Scientist: The target is a prophage regulatory protein-like protein from Legionella: MTDLQEPQIYYMKDVKQLTRRSPLTLRRWWEKGKFPKPTKLHSSVLAWNAATIHRWLDENVPETNHDE

The starting antibody Fv, numbered sequentially along each chain, is: VH: QVQLLESGGKLVKPGGSLRLSCAASGFTFDNYDMIWIRQAPGKGLEWISYIDPDGEKIIYADSLMGRFTISRDNAKNSLYLQMNSLRTEDTAVYYCARILQVKLGGMIIPVGFDHWGQGTLVTVSS VL: DIVMTQSPLSLPVTPGEPASISCRSSQSLLSSKGNNYLEWYLQKPGQSPQLLIYLASNRASGVPDRFSGSGSGTDFTLKISRVEAEDAGVYYCMQDLQKPGTFGGGTKVEIK

In silico complex, binder last:
């Protein structure tokens, strides 16, 4: 469950922290359709919908027994 | 079914070189961190080397003294270990393994080696 | 490197009885987020190692519930509530907090 303080938008910094993957790996993944594509904002900043990232994590990564 | 198959182990003389291969199948190889682990005969397990999905982060155990090189070819679903300047203490069964990742607290955490190959024996002896 | 110390070195067990294996680390394995980066592996005779427990207390997929892990910081325990013949082998703990990871020396469990 996302708490009220969770952002609606994630940037590359956030996605790197959540996935533990380099920008090169993430780019290769989304270019192959294995990861959600970002939106390019002004100044070439990459952004994702936070809900989309969490959905990807839920669908592609197993949970621990203690994930409550 | 996830499978990892090591090959290339054989008898070599001290000072020699050998390249080990690990063929992966049954999973998306280029999504996973990979690792080599060895076990000398009658001894315990020793962590050797780690590589991330695109080869950007590579870590070696200090005991290797720069003699081994880990690499991967994602197009061939293969992991490699190039071993140079081999010594008798390098005699071991060499395993490749896949690193398990789980979601905890909304993030991915690496948590252990969930699939191992059967191992390939390297013997370094004059 | 973080040194991992296991005890006992050898553990003969009668089938159906409990077993307990200790693992101690030279440094705390507890992260700032409260996770203990400690794993347990079993190597059955003639086989490759298999993951039993990760993050000190989580059973890996397919591992029977007679296996449980506990402990925090520097002291960890693997318990088998009722040992079965198939549980024979060498058990290793490993710290996964720092790379390179380090294994304990192993505990050989023998079924009498």
């Amino acid at each position: 469950m996302t708490d009220l303080q969770e952002p609606q938008i994630y940037y590359m910094k956030d996605v790197k922290q959540l996935t533990r993957r380099s920008p090169l790996t993430l780019r290769r993944w989304w270019e192959k359709g294995k990861f959600p594509k970002p939106t390019k904002l002004h100044s070439s900043v990459l952004a994702w919908n936070a809900a989309t990232i969490h959905r990807w994590l839920d669908e592609n990564v197993p949970e621990t027994n203690h994930d409550e | 079914q996830v499978q990892l198959l090591e090959s290339g182990g054989k008898l070599v003389k001290p000072g020699g070189s050998l390249r080990l291969s690990c063929a992966a199948s049954g999973f998306t190889f280029d999504n996973y961190d990979m690792i080599w682990i060895r076990q000398a005969p009658g001894k315990g397990l020793e962590w050797i080397s780690y590589i991330d999905p695109d080869g950007e982060k590579i870590i070696y155990a200090d005991s290797l003294m720069g003699r081994f090189t880990i690499s991967r070819d994602n197009a061939k679903n293969s992991l490699y270990l190039q071993m140079n300047s081999l010594r008798t203490e390098d005699t071991a069964v060499y395993y490749c393994a896949r690193i398990l990742q789980v979601k905890l607290g909304g993030m991915i955490i690496p948590v252990g080696f969930d699939h191992w190959g059967q191992g390939t024996l390297v013997t370094v002896s004059s | 490197d973080i040194v991992m110390t296991q005890s006992p070195l050898s553990l003969p067990v009668t089938p159906g009885e409990p077993a307990s294996i200790s693992c101690r680390s030279s440094q705390s394995l507890l992260s700032s987020k409260g996770n203990n980066y400690l794993e347990w592996y079993l190597q059955k005779p003639g086989q490759s190692p298999q993951l039993l427990i990760y993050l000190a207390s989580n059973r890996a997929s397919g591992v029977p519930d007679r296996f449980s892990g506990s402990g925090s910081g520097t002291d960890f325990t693997l318990k088998i509530s009722r040992v079965e013949a198939e549980d024979a082998g060498v058990y290793y703990c490993m710290q996964d907090l720092q790379k390179p990871g380090t294994f304990g020396g192993g505990t050989k469990v023998e079924i009498k």

Colleague: Every structure and every gain, loss or tie here is computed rather than measured.

Scientist: Heavy-chain D30 forms salt bridges with target R28, K32 and K34, and heavy-chain Q101 hydrogen-bonds to target R21. Compared with the start, does D30→S/Q101→W improve binding?

Colleague: No, predicted binding declines. No reliable bound structure emerges. Removing an acid from a basic patch may hurt, but so might the bulky tryptophan.

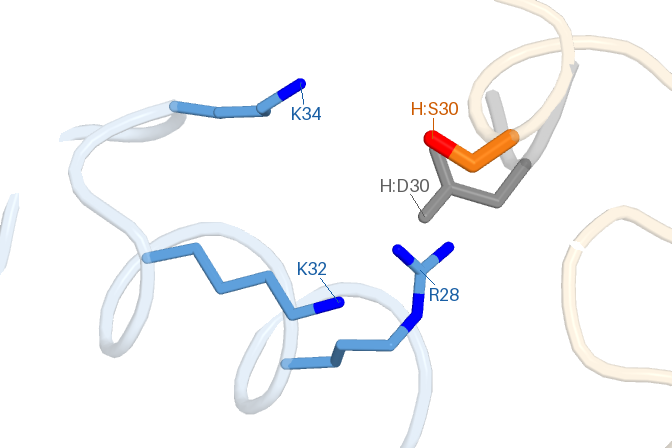
Heavy-chain D30→S with target R28, K32 and K34 (old side chain gray, new orange, target blue). Throughout, dashed lines are the polar contacts of just the one model drawn; the text counts only contacts that most of the models share.

Scientist: Heavy-chain K103 pairs with target D58 and E63. Say whether changing it along with those same two positions, as D30→K/Q101→N/K103→L, raises binding.

Colleague: It doesn't; it sharply lowers predicted binding. The pose is uncertain, though a lysine at heavy-chain 30 plausibly repels the basic patch.

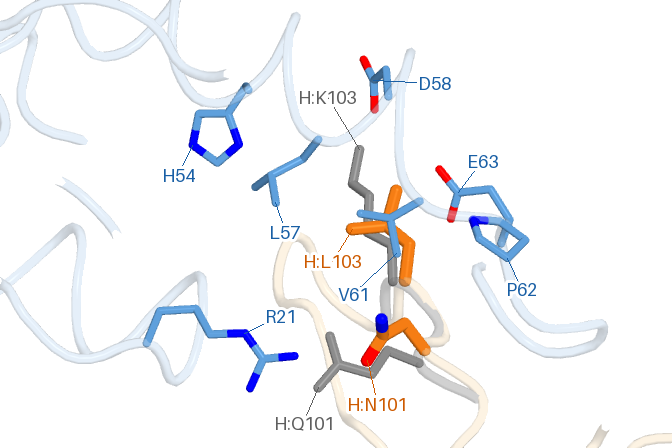
Heavy-chain Q101→N/K103→L laid onto the earlier pose, with target R21, D58 and E63.

Scientist: Heavy-chain L104 rests on target T64, and heavy-chain P110 on target R20. Does the L104→K/P110→F mutant bind less well?

Colleague: No, it is predicted to bind better and becomes the running best. Lysine still touches target T64, while phenylalanine reaches both target R20 and R21. Aromatic rings pack well against arginine, which may outweigh the loss of heavy-chain Q101's hydrogen bond.

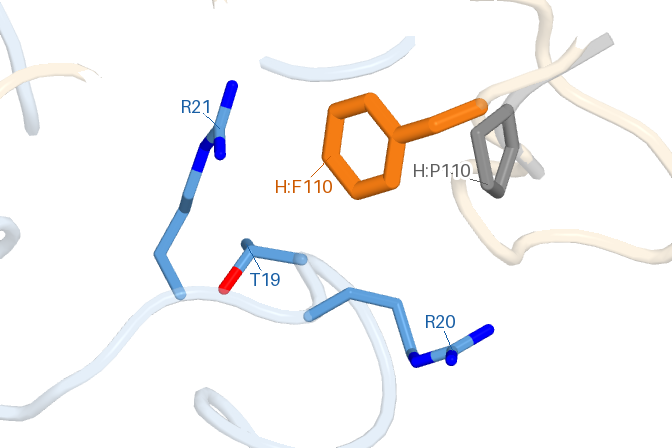
Heavy-chain P110→F with target R20 and R21.

Scientist: Alongside that phenylalanine, heavy-chain D33 salt-bridges target R21; light-chain Y54 grazes target E63 to N65. Would you expect heavy-chain D33→Q/F110→W with light-chain Y54→M to loosen the hold?

Colleague: Yes, the modelled hold loosens greatly. With no dependable pose, the missing salt bridge is only one suspect.

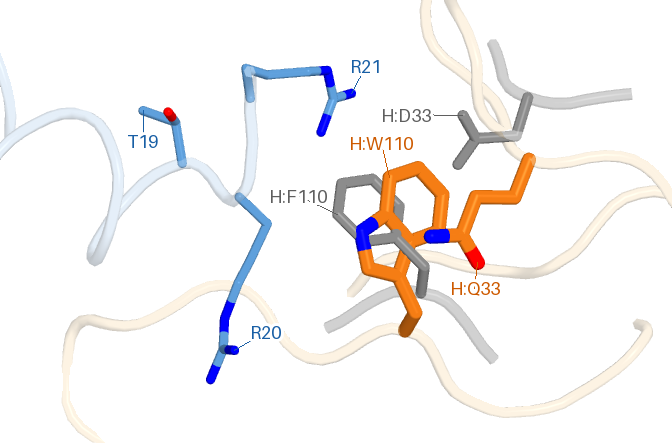
Heavy-chain D33→Q/F110→W with target R20 and R21.

Scientist: Heavy-chain N31's backbone hydrogen-bonds to target R21. Heavy-chain I108 bonds backbone to backbone with target L18 and contacts T19, L57 and V61. Determine whether binding rises after N31→F/I108→V.

Colleague: Yes, predicted binding rises greatly, making this the running best. Both backbone bonds survive. Phenylalanine settles against target W29, W56 and N60, and valine adds packing on target L18 and a backbone bond to R20. Covering two tryptophans probably helps, though neither change is isolated.

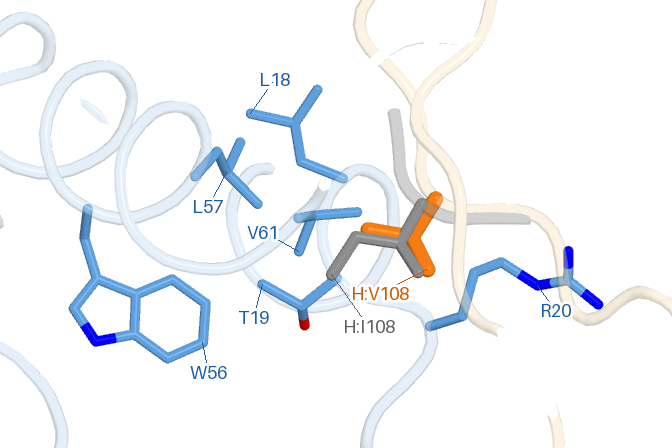
Heavy-chain I108→V with target L18, T19, R20 and V61.

Scientist: Light-chain Y54 now lies against target T64, and light-chain N58 against target H66. Does Y54→K/N58→S bind more tightly than the running best?

Colleague: No, about as tightly in the prediction, so it isn't kept. Lysine gains a salt bridge to target D67 while serine hardly reaches the target, perhaps an even trade.

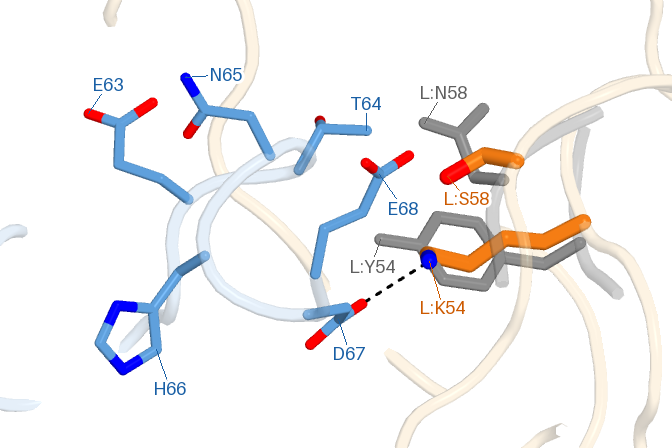
Light-chain Y54→K/N58→S with target T64, H66 and D67.

Scientist: Heavy-chain P53 sits against target R21 and W29; light-chain S57 brushes target H66. Does P53→R/S57→N improve on the running best?

Colleague: No, predicted binding declines steeply. The placement is unreliable, but a long, positive side chain could crowd and repel target R21.

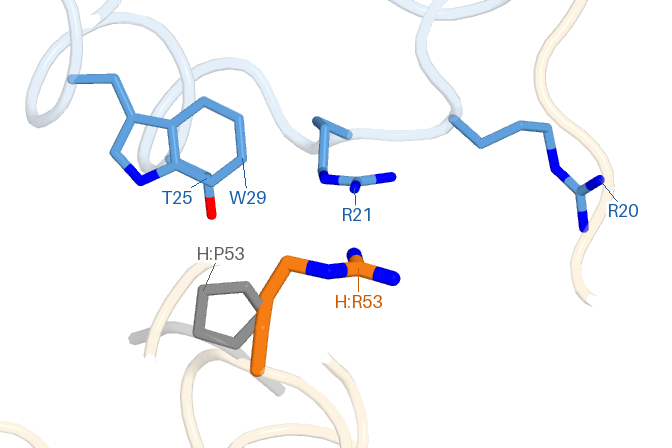
Heavy-chain P53→R with target R21 and W29.

Scientist: Light-chain Y54, a framework residue, touches target T64, while its neighbor L55 has no lasting contact. Say whether Y54→Q/L55→A raises binding.

Colleague: It doesn't; computed binding drops. Neither new residue engages the target steadily, so the tyrosine's packing may be lost without compensation.

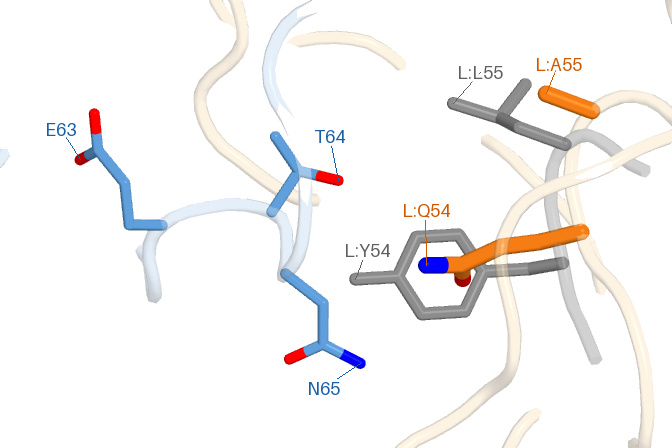
Light-chain Y54→Q/L55→A with target E63, T64 and N65.

Scientist: In CDR-H3, heavy-chain K103 salt-bridges target D58 and E63, whereas heavy-chain I99 and V111 lack steady contacts. Does I99→V/K103→F/V111→A bind less well?

Colleague: No, it is predicted to bind better and becomes the running best. Phenylalanine keeps a backbone bond to target P62 and nestles against L18 and L57. Burying those leucines may be worth more than exposed salt bridges. The other two changes make no steady contact but could contribute indirectly.

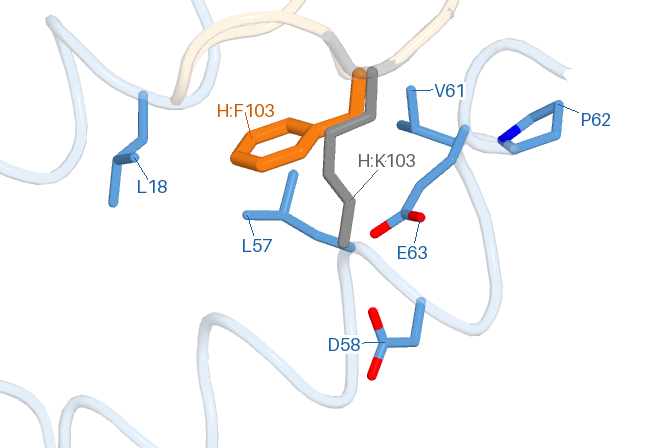
Heavy-chain K103→F with target L18, L57, D58 and E63.

Scientist: Heavy-chain D30 pairs with target K32 and K34, and heavy-chain V108 contacts target T19 and V61. Would you expect D30→Y/V108→S to loosen the hold?

Colleague: Yes, the predicted hold loosens greatly. Tyrosine leans on target W29 and K34 without the salt bridges. Serine adds a hydrogen bond to target L18's backbone but loses V61. The new contacts apparently cannot replace charge pairing and nonpolar packing.

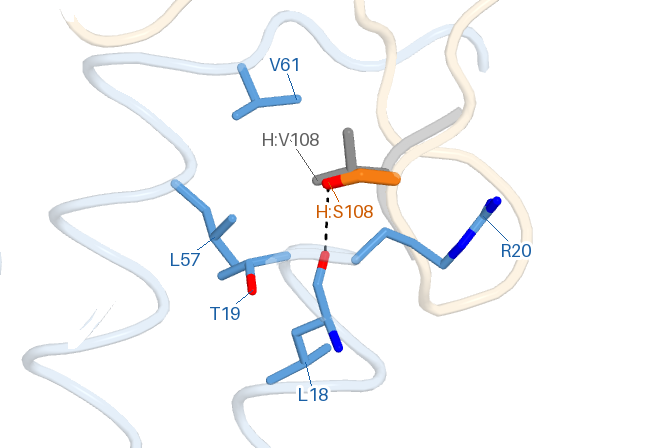
Heavy-chain V108→S with target L18, T19 and V61.

Scientist: Heavy-chain M107, V108 and F110 all contact target R20, the valine through its backbone. Determine whether binding rises after M107→R/V108→I/F110→P.

Colleague: No, predicted binding falls. Isoleucine reaches target L57 but loses that backbone bond. Arginine puts like charge beside target R20, and proline gives up the ring's packing; either could explain the decline.

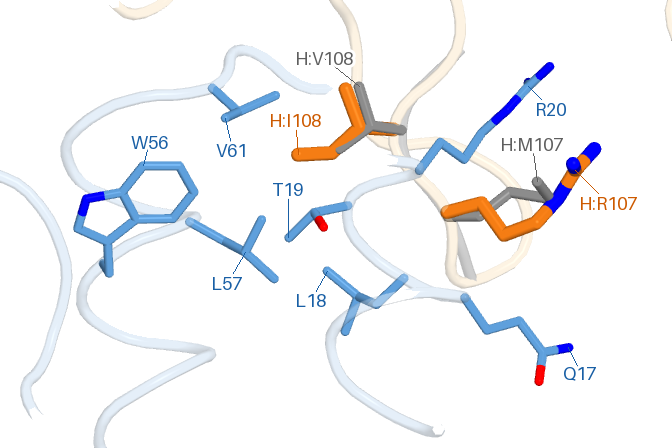
Heavy-chain M107→R/V108→I with target R20, L57 and V61.

Scientist: Heavy-chain D33 pairs with target R21, and heavy-chain F110 covers target R20 and R21. Does D33→Y/F110→L bind more tightly?

Colleague: No, far less tightly by prediction. There is no trustworthy pose, but those arginines presumably miss their acid, their aromatic partner or both.

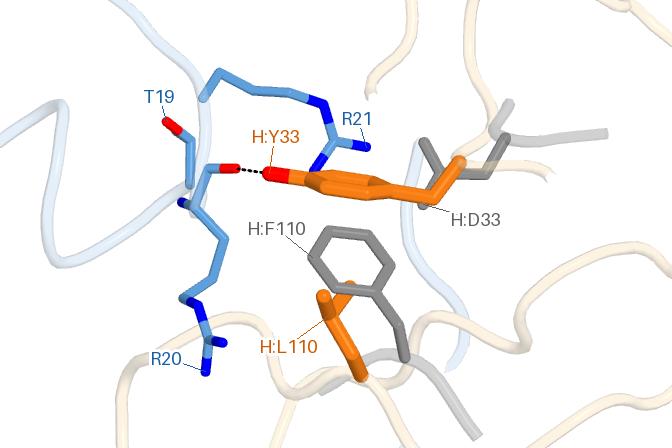
Heavy-chain D33→Y/F110→L with target R20 and R21.

Scientist: Heavy-chain P53 meets target R21 and W29, and heavy-chain F103 meets target L18 and L57. Does P53→W/F103→W improve on the running best?

Colleague: No, computed binding declines sharply. The bound arrangement is unclear; tryptophan may be too large for one or both sites.

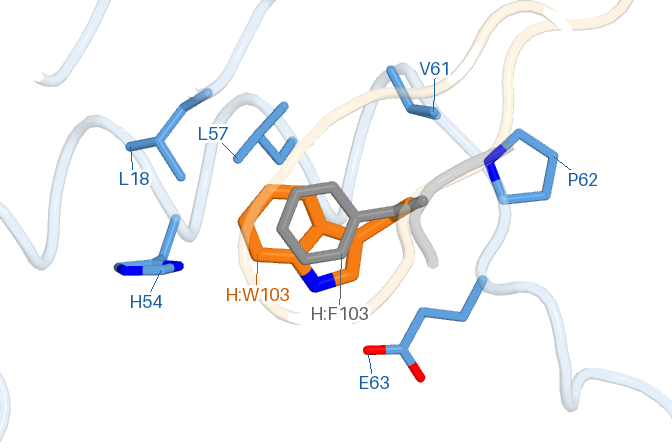
Heavy-chain F103→W with target L18 and L57.

Scientist: Heavy-chain T28 and G106 only skim target K34 and L18, respectively. Say whether changing them with that same phenylalanine, as T28→Y/F103→I/G106→N, raises binding.

Colleague: It doesn't; it greatly lowers predicted binding. Isoleucine contacts target L57, V61 and E63 but leaves L18, which asparagine scarcely reaches. Tyrosine lies on target K34, whose salt bridge to heavy-chain D30 disappears. Either loss could matter.

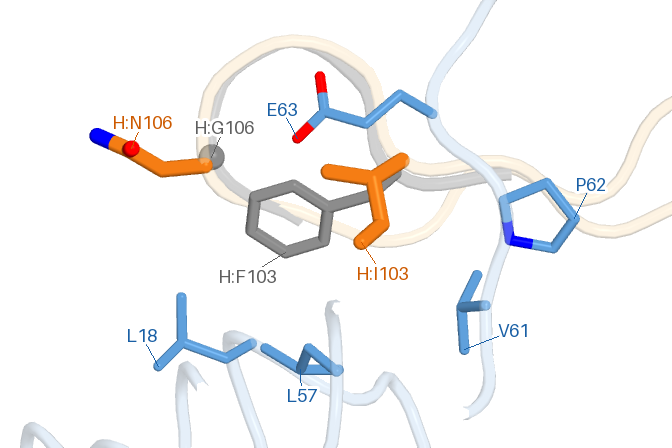
Heavy-chain F103→I/G106→N with target L18, L57 and V61.

Scientist: Heavy-chain Y32 grazes target R21 and N60. Heavy-chain E56 hydrogen-bonds to target S22 and T25 and touches L24. Does Y32→K/E56→F bind less well?

Colleague: Yes, less well in the prediction. Lysine finds no steady partner. Phenylalanine retains target L24 but cannot bond to the two hydroxyls, a likely cost.

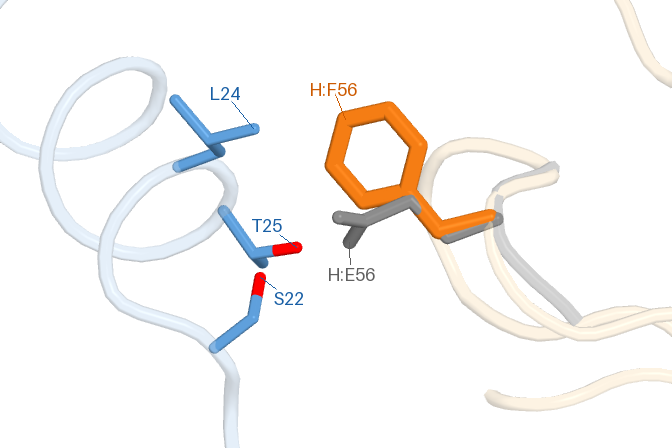
Heavy-chain E56→F with target S22, L24 and T25.

Scientist: Take that hydrogen-bonding glutamate again, with the glycine near target L18. Would you expect heavy-chain E56→T/G106→Y to loosen the hold?

Colleague: Yes, the modelled hold loosens. Tyrosine merely brushes target L18, and threonine loses the glutamate's contacts, probably because it is too short.

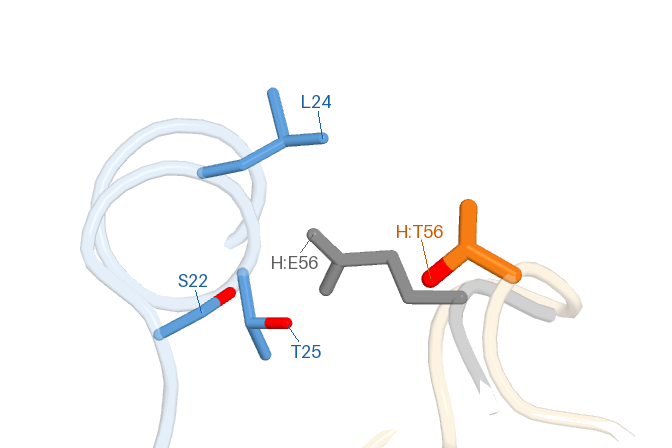
Heavy-chain E56→T with target S22, L24 and T25.

Scientist: Heavy-chain D33 and D54 salt-bridge target R21 and R28, respectively, and the second aspartate also bonds to target T25. Heavy-chain V108 touches target T19 and V61. Determine whether binding rises after D33→L/D54→G/V108→I.

Colleague: No, predicted binding falls steeply. Leucine and glycine make only glancing contact, and the lost polar interactions probably outweigh isoleucine's added packing on target L57.

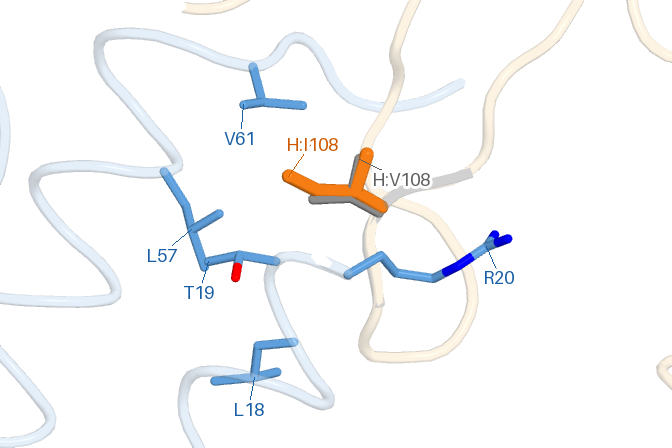
Heavy-chain V108→I with target T19, L57 and V61.

Scientist: Which design is best overall?

Colleague: The one carrying heavy-chain N31→F/I99→V/K103→F/L104→K/I108→V/P110→F/V111→A, predicted to bind far better than the start, with a confidently modelled interface: VH: QVQLLESGGKLVKPGGSLRLSCAASGFTFDFYDMIWIRQAPGKGLEWISYIDPDGEKIIYADSLMGRFTISRDNAKNSLYLQMNSLRTEDTAVYYCARVLQVFKGGMVIFAGFDHWGQGTLVTVSS VL: DIVMTQSPLSLPVTPGEPASISCRSSQSLLSSKGNNYLEWYLQKPGQSPQLLIYLASNRASGVPDRFSGSGSGTDFTLKISRVEAEDAGVYYCMQDLQKPGTFGGGTKVEIK

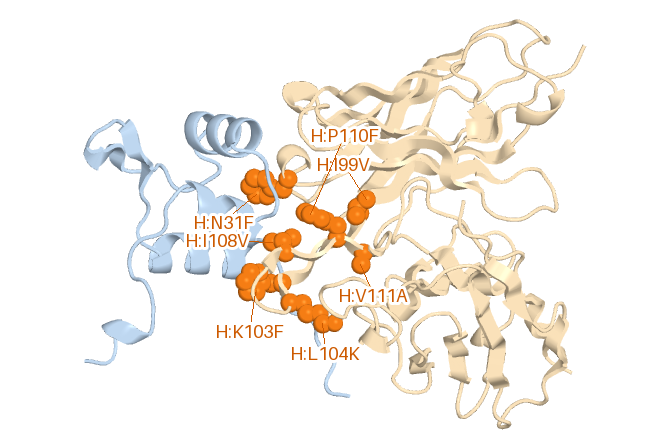
The final complex, target pale blue and binder pale orange, with side chains that differ from the start as orange spheres.

Scientist: What does this target want from a binder?

Colleague: The predictions favor heavy-chain acids facing its basic and polar surface: D30 for target K32 and K34, D33 for target R21, D54 for target T25 and R28, and the longer E56 for target S22 and T25.

They also favor phenylalanine at three heavy-chain positions: 31 against target W29 and W56, 103 against target L18 and L57, and 110 against target R20 and R21. A small nonpolar valine suits heavy-chain 108, where the backbone bonds to target L18 and R20. The light chain contributes a little around target H66, and no mutant involving it improves predicted binding.

Because the changes come in groups, each preference is an inference. The predictions argue against removing those acids, putting positive charge near the target's arginines and lysines, enlarging heavy-chain P53, or replacing heavy-chain F103 and F110, even with tryptophan.